Client: Which surface of the target does this nanobody cover?

Consultant: A patch of strands, loops and a little helix on a VOC domain-containing protein from Paenibacillus. The structures are models, so every effect on binding is a prediction rather than a measurement.

Client: Here is the target: MMNEKEATLIKPELGGYFLYVRDLKKAIQMYCSLFEFPVKEEEVLFGHLYFMPNGIIIDSNDMEGRPIPEWLPVSLKLSTTDINTAFNYVQELGFNIVYGIDRSPIVSWFLFKDPDGNTLMMCEDHK

And the starting nanobody: DVQLQASGGGSVQAGGSLRLSCVASQNIADFILIGWYRQVPGSQRERVALIVTGSIEYAGSVEGRFTISRDNAKNSIYLQMNNLKPEDSAVYYCRAWRNREYWGQGTQVTVSS

Modelled complex:
Amino acid sequence: MMNEKEATLIKPELGGYFLYVRDLKKAIQMYCSLFEFPVKEEEVLFGHLYFMPNGIIIDSNDMEGRPIPEWLPVSLKLSTTDINTAFNYVQELGFNIVYGIDRSPIVSWFLFKDPDGNTLMMCEDHK
Amino acid sequence: DVQLQASGGGSVQAGGSLRLSCVASQNIADFILIGWYRQVPGSQRERVALIVTGSIEYAGSVEGRFTISRDNAKNSIYLQMNNLKPEDSAVYYCRAWRNREYWGQGTQVTVSS
């Protein structure tokens, strides 16, 4: 049986994804609502880190005073079972639509962004 | 998938010591966050001691009395609890985080007067 030290130099599994934000409290509320996680503000670490259960690390370190980019490429892809409901839901939570729903036989998707300019894709895969 | 198995709880008199262990089903060397939480029935789960990217944080109520450590060769996380008080009585849970969070099943600590 191969031990883990001999498997690979760089592990292929991601350790986490840093999502940089300016207003940590607001971002925690928005993203916990998006993923339907309970908000546990007492679990903020070192004044700037919040570890979500799904692999996202919300981080406000060194973000204060940085200008919000006019444009950013997509950095995260999310999945939904109902693109129309998700489209309305993200707007109710305070996200802004960047590109409205595009529908095809294989996939339906839209782009949206948070107040910090982080751009996300929401996808519904069809068979 | 990572499984965590907590053990080492029990009953002890105030002033006593216990050592909790949590064994992971795989190597824990690259976990960003590892540590211990505790919960009294009817209350929210609270942080006790964490290691986050090499930094250690203790709850103020346990600082100086509890020590978190790990042994990567044994895939284990430990909590040494000294000078125990009745208010330390709780179910203690280990937590690990790498691309998602993982929790152990808990181990009961009961400190009597």

Numbering is sequential along each chain, not by an antibody scheme. What happens with aspartate in place of Gly54 and glycine in place of Asn99?

Consultant: The calculation is indifferent, so the starting design remains the current lead. Binder position 54, in CDR2, has no steady contact either way. In CDR3, glycine loses asparagine's contact with target Leu14 but keeps the backbone hydrogen bonds to target Gly15 and Gly55, which need no side chain.

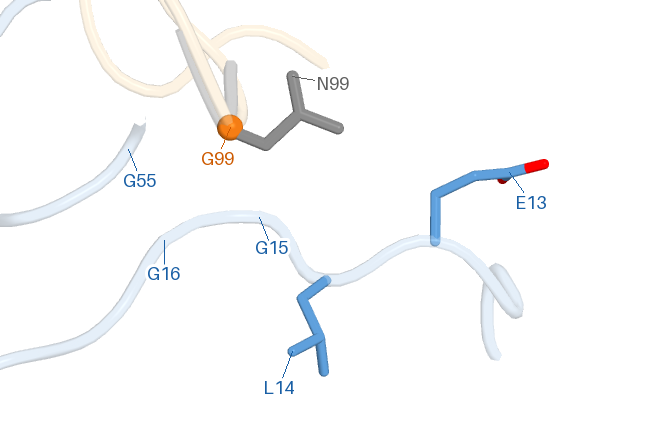
Glycine in place of Asn99 near target Leu14, Gly15 and Gly55, with the old side chain gray, the new residue orange and the target blue. In every panel, a dashed line is a polar contact in that particular model; the description keeps to bonds found in a majority of the models.

Client: Tyrosine in place of Arg100?

Consultant: That mutant is disfavored. The CDR3 arginine only grazes target Pro53, Asn54 and Gly55, and the mutant cannot be placed reliably on the target. Such light contacts don't explain the loss.

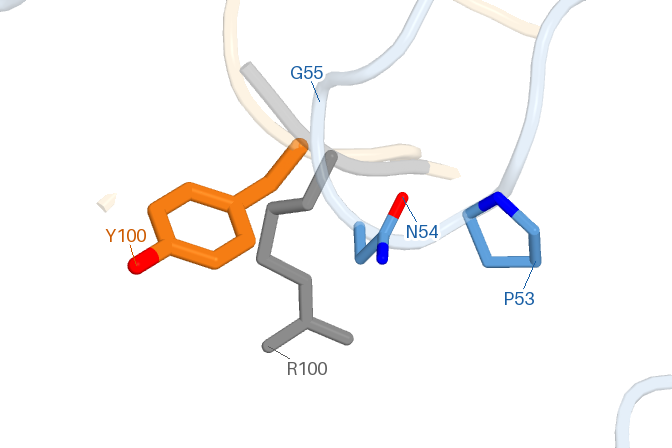
Tyrosine in place of Arg100, beside target Pro53, Asn54 and Gly55.

Client: Glutamine in place of Trp97?

Consultant: The calculation disfavors it. This CDR3 tryptophan lies against target Gly16, Phe51, Gly55 and Ile57 and hydrogen-bonds to the backbone of target Met52. The mutant's placement is uncertain, but a smaller, polar side chain probably cannot cover that largely nonpolar patch.

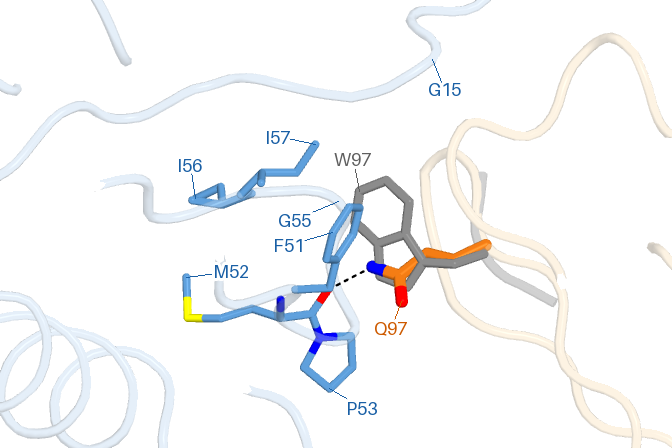
Glutamine in place of Trp97, among target Phe51, Met52, Gly55 and Ile57.

Client: How about serine in place of Ile32, methionine in place of Ile34, glycine in place of Asn99 and aspartate in place of Glu101?

Consultant: Disfavored, with no dependable binding geometry. In the current lead, Ile32 of CDR1 touches target Phe51, Asn99 touches target Leu14, Glu101 meets target Pro53, and Ile34 has no steady partner. Losing nonpolar contact at Ile32 may hurt, but these replacements can't be separated.

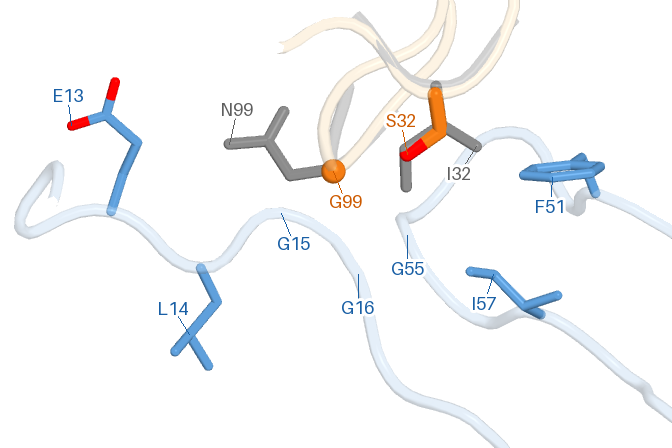
Glycine in place of Asn99 and serine in place of Ile32, near target Leu14, Gly15 and Phe51.

Client: Glutamine in place of Arg95, with glutamate in place of Arg100?

Consultant: This pair is disfavored, and its contacts are uncertain. It removes the charge behind Arg95's salt bridge to target Glu43 and makes CDR3 more negative. Either replacement could be responsible.

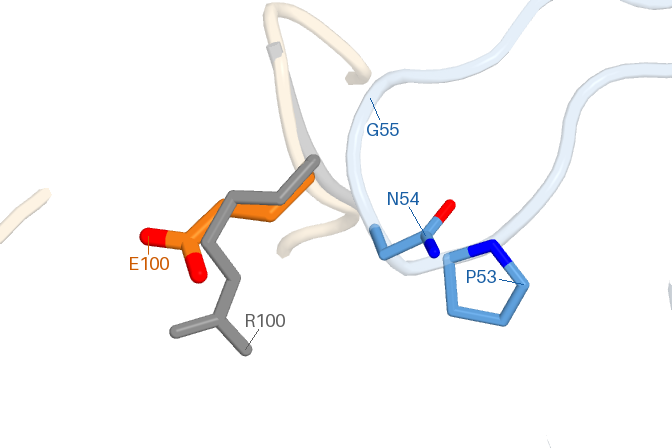
Glutamate in place of Arg100, beside target Pro53, Asn54 and Gly55.

Client: Isoleucine in place of Asn99, with tyrosine in place of Arg100?

Consultant: The calculation favors the current lead over this mutant, which has no trustworthy placement. Branched isoleucine might disturb the backbone bonds to target Gly15 and Gly55, but the tyrosine is already disfavored alone.

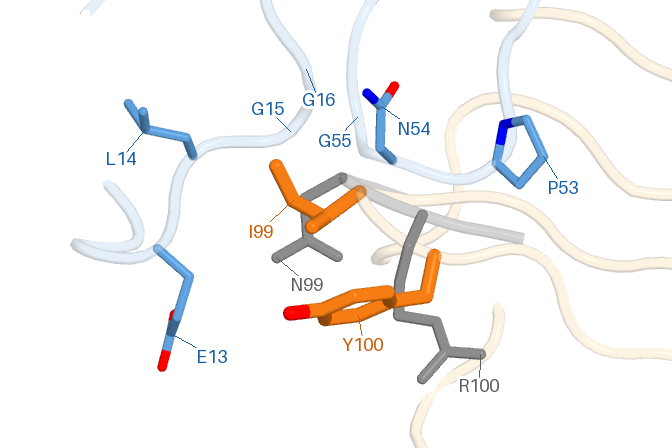
Isoleucine in place of Asn99 and tyrosine in place of Arg100, near target Leu14, Gly15, Pro53 and Gly55.

Client: Threonine in place of Ser55?

Consultant: Neither favored nor disfavored, so serine stays. Both small hydroxyl side chains rest against target Phe46 from CDR2, and the extra methyl appears to add little.

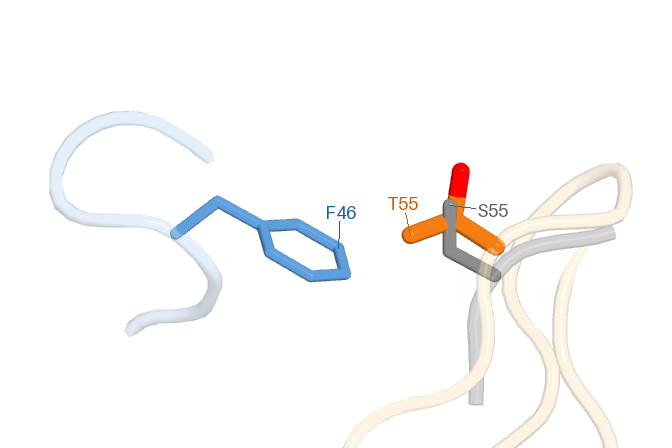
Threonine in place of Ser55, beside target Phe46.

Client: What of serine in place of both Asn27 and Asp30, glycine in place of Ser55 and valine in place of Glu101?

Consultant: The combination is disfavored, and its fit is unresolved. In the current lead, Asn27 brushes target Lys11 and Asp30 forms a salt bridge with it, which serine cannot do. That may matter, as may altering Ser55 against target Phe46 or Glu101 against target Pro53.

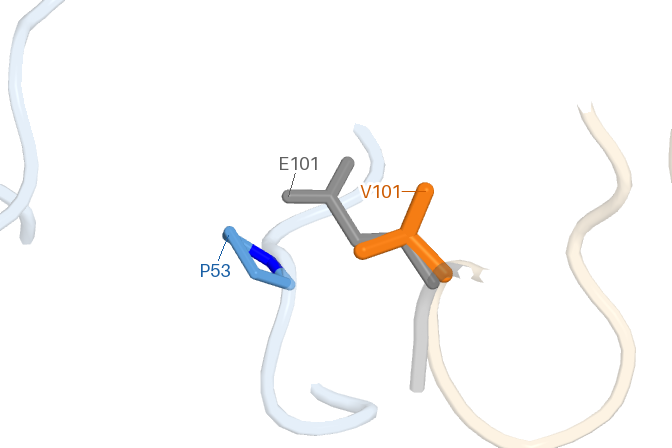
Valine in place of Glu101, beside target Pro53.

Client: Lysine in place of Gln26, arginine in place of Asn27, valine in place of Ser55 and leucine in place of Asn99?

Consultant: It comes out disfavored, without a reliable model of the complex. Added positive charge in CDR1 might repel target Lys11, though the side chains meeting target Phe46 and Leu14 change too.

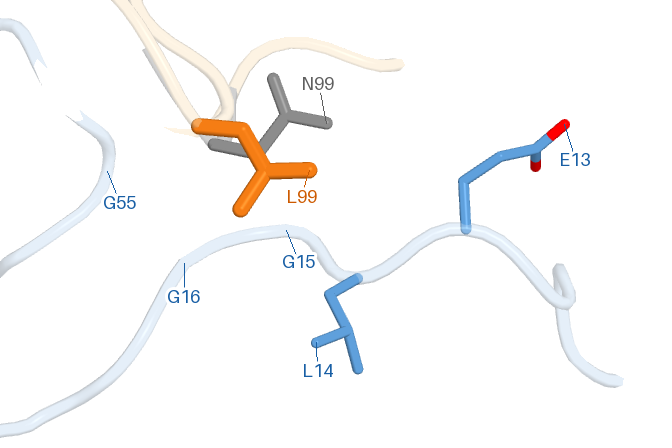
Leucine in place of Asn99, near target Leu14, Gly15 and Gly55.

Client: Leucine in place of Gln26?

Consultant: Essentially a tie, and the current lead stands. Neither residue at this CDR1 position keeps a steady contact with the target.

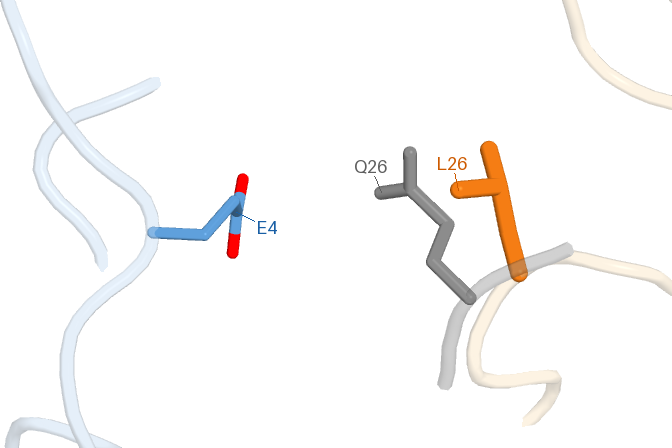
Leucine in place of Gln26, shown with target Glu4.

Client: Valine in place of Leu50?

Consultant: The calculation favors it, and it becomes the current lead. This CDR2 residue still touches target Leu45, while two hydrogen bonds appear elsewhere: binder Glu57 to the backbone of target Phe46, and binder Arg95 to that of target Phe51. The shorter side chain may let its neighbors settle closer.

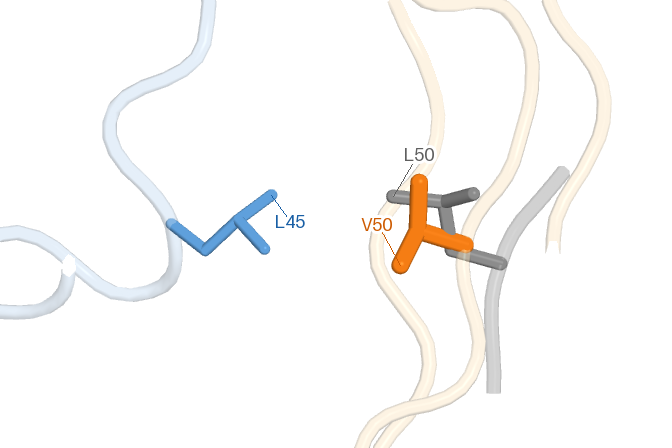
Valine in place of Leu50, beside target Leu45.

Client: Arginine in place of Ser55, with glycine in place of Arg100?

Consultant: Favored, so both carry forward. Arg55 keeps the contact with target Phe46 and reaches far enough to hydrogen-bond to target His48. Gly100, like the arginine before it, only skims the target around Pro53, and binder Trp97 gains contact with target Ile56. The new bond or a more flexible CDR3 could help, but neither replacement is isolated.

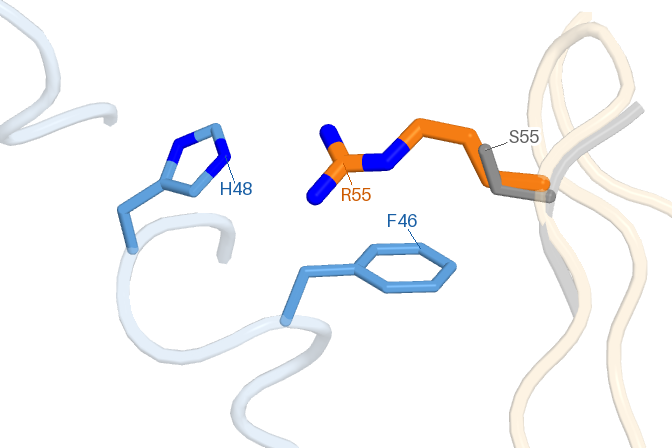
Arginine in place of Ser55, beside target Phe46 and His48.

Client: Phenylalanine in place of Leu33, proline in place of Ile56, glycine in place of Arg95 and leucine in place of Asn99?

Consultant: This mutant is strongly disfavored and cannot be positioned with confidence. In the current lead, Leu33 and Arg95 both engage target Phe51, Asn99 meets target Leu14 and Gly15, and binder Ile56 grazes target Phe46. A bulkier ring could crowd the interface, and proline and glycine could reshape the binder's backbone.

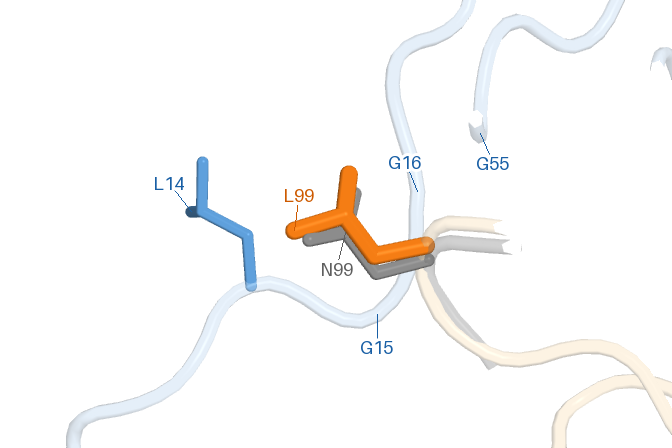
Leucine in place of Asn99, near target Leu14, Gly15 and Gly16.

Client: Arginine in place of Leu33, with tyrosine in place of Arg98?

Consultant: The calculation disfavors that by a wide margin. Leu33 offers target Phe51 a nonpolar partner, while Arg98 in CDR3 lies against target Glu13 and Gly15 and hydrogen-bonds to the former's backbone. The new contacts are uncertain, but burying a charge at position 33 could be costly.

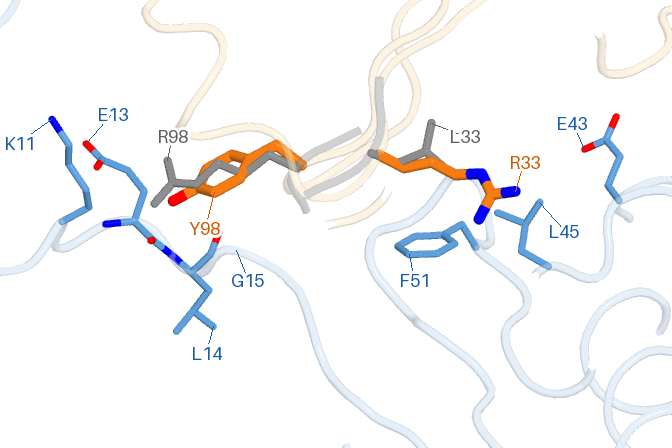
Tyrosine in place of Arg98 and arginine in place of Leu33, laid onto the earlier design's pose near target Glu13, Gly15 and Phe51.

Client: And asparagine in place of Leu33, with isoleucine in place of Arg98?

Consultant: Also heavily disfavored, with no clear placement. Again a polar residue replaces the partner of target Phe51, and isoleucine's side chain cannot hydrogen-bond to target Glu13. At least one of the two original residues seems important, but neither mutant says which.

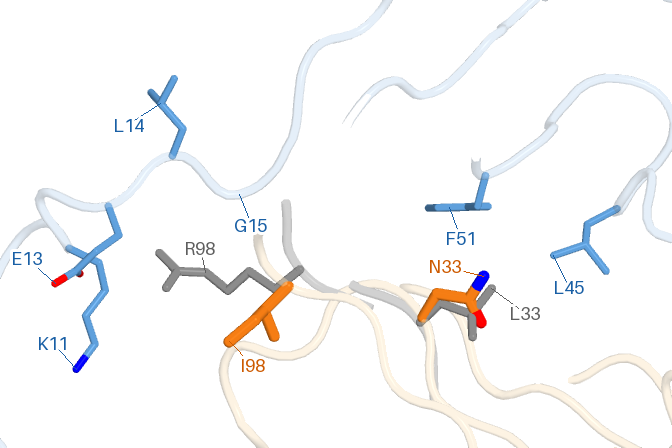
Isoleucine in place of Arg98 and asparagine in place of Leu33, laid onto the earlier design's pose near target Glu13, Gly15 and Phe51.

Client: Serine in place of Ala29, glycine in place of Thr53, aspartate in place of Gly54 and lysine in place of Arg95?

Consultant: This set is favored, and all four join the current lead. Binder positions 29, 53 and 54 have no steady target contact before or after, and lysine gives up arginine's hydrogen bond to the backbone of target Phe51. The contacts don't explain the gain.

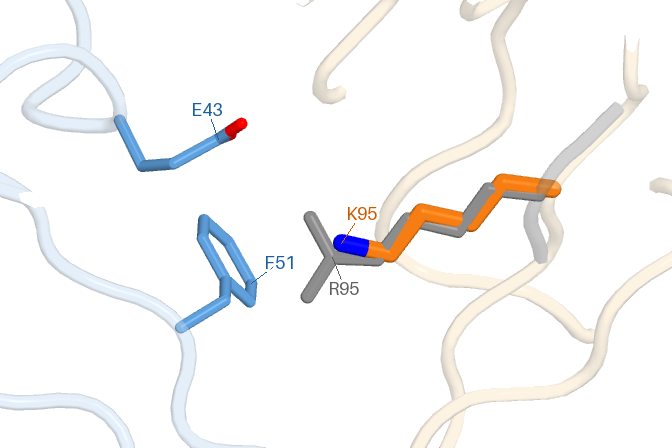
Lysine in place of Arg95, shown with target Glu43 and Phe51.

Client: Leucine in place of both Ile32 and Val50, glycine in place of Asn99 and arginine in place of Gly100?

Consultant: Strongly disfavored, although the contacts change little. Leu32 still meets target Gly15 and Phe51, Leu50 still meets target Leu45, and Arg100 stays peripheral. Gly99 loses target Leu14 but adds a backbone bond to target Gly55. Undoing the valine, which is favored on its own, plausibly contributes.

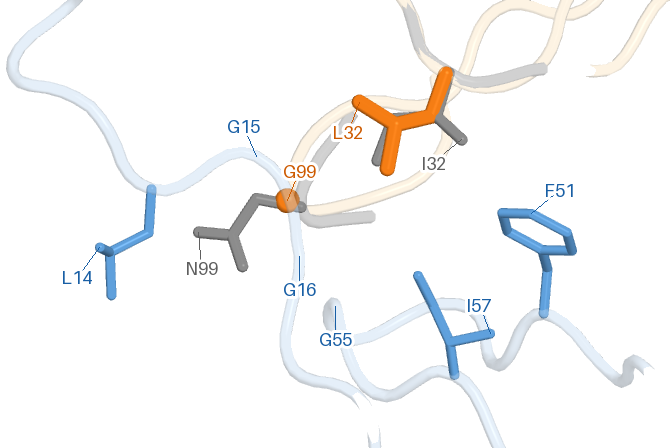
Glycine in place of Asn99 and leucine in place of Ile32, near target Leu14, Gly15 and Phe51.

Client: Phenylalanine in place of both Arg55 and Glu57?

Consultant: The calculation sharply disfavors it and leaves the geometry in doubt. Both CDR2 residues lie against target Phe46, with Arg55 hydrogen-bonding to target His48 and Glu57 to the backbone of target Phe46. Phenylalanine side chains can make neither bond, which may outweigh any added nonpolar contact.

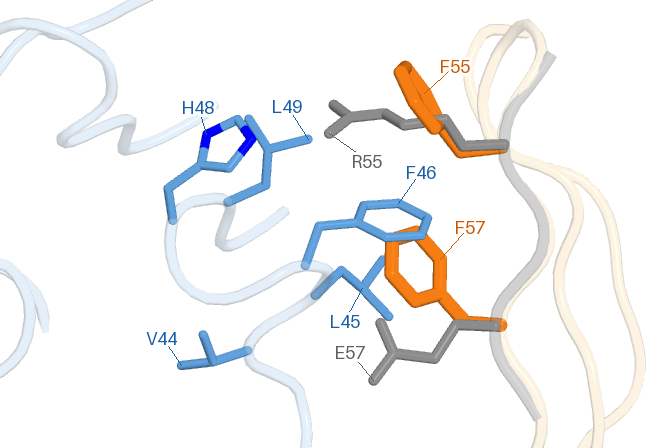
Phenylalanine in place of Glu57 and Arg55, laid onto the earlier design's pose near target Leu45, Phe46 and His48.

Client: Phenylalanine in place of Asp30, glutamine in place of Val50, lysine in place of Arg55 and asparagine in place of Arg98?

Consultant: That mutant is greatly disfavored, with no secure placement. It removes the charges behind two salt bridges, Asp30 to target Lys11 and Arg98 to target Glu13. It also puts a polar group by target Leu45 and changes the partner of target His48. Any of these could contribute.

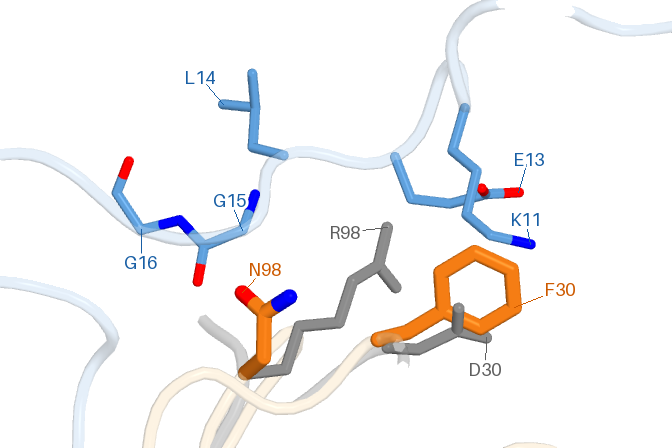
Asparagine in place of Arg98 and phenylalanine in place of Asp30, laid onto the earlier design's pose near target Lys11 and Glu13.

Client: Which design is best overall?

Consultant: The current lead, which differs from the start by Ser29, Val50, Gly53, Asp54, Arg55, Lys95 and Gly100. The calculation favors it far above the starting design, and its interface is predicted with confidence.

Its sequence is: DVQLQASGGGSVQAGGSLRLSCVASQNISDFILIGWYRQVPGSQRERVAVIVGDRIEYAGSVEGRFTISRDNAKNSIYLQMNNLKPEDSAVYYCKAWRNGEYWGQGTQVTVSS

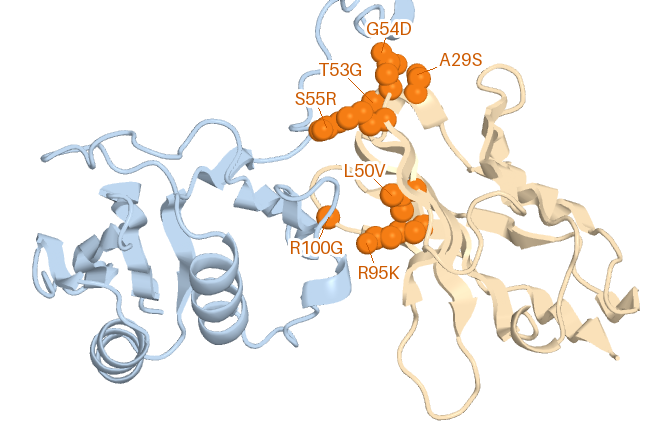
The whole final complex, with the target pale blue, the binder pale orange and side chains that differ from the start as orange spheres.

Client: So what does this target want from a binder?

Consultant: The predictions favor a nonpolar center, with binder Trp97, Ile32, Leu33 and Val52 around target Phe51, and Val50 against target Leu45. Single replacements support the large ring at 97 and valine over leucine at 50.

Around that center, the favored model has polar partners, though their individual worth is less certain. Asp30 and Arg98 pair with target Lys11 and Glu13, Arg55 bonds to target His48, and Glu57 to the backbone of target Phe46. Framework Tyr37 and Arg47 hydrogen-bond along target Glu42 to Val44, while Asn99 and Glu101 pair backbone to backbone with target Gly15 and Pro53.

The predictions argue against glutamine at 97 and tyrosine at 100. From combined replacements only, they also disfavor making the center polar, removing the charges at 30 and 98, and trading the hydrogen-bonding side chains at 55 and 57 for aromatic rings.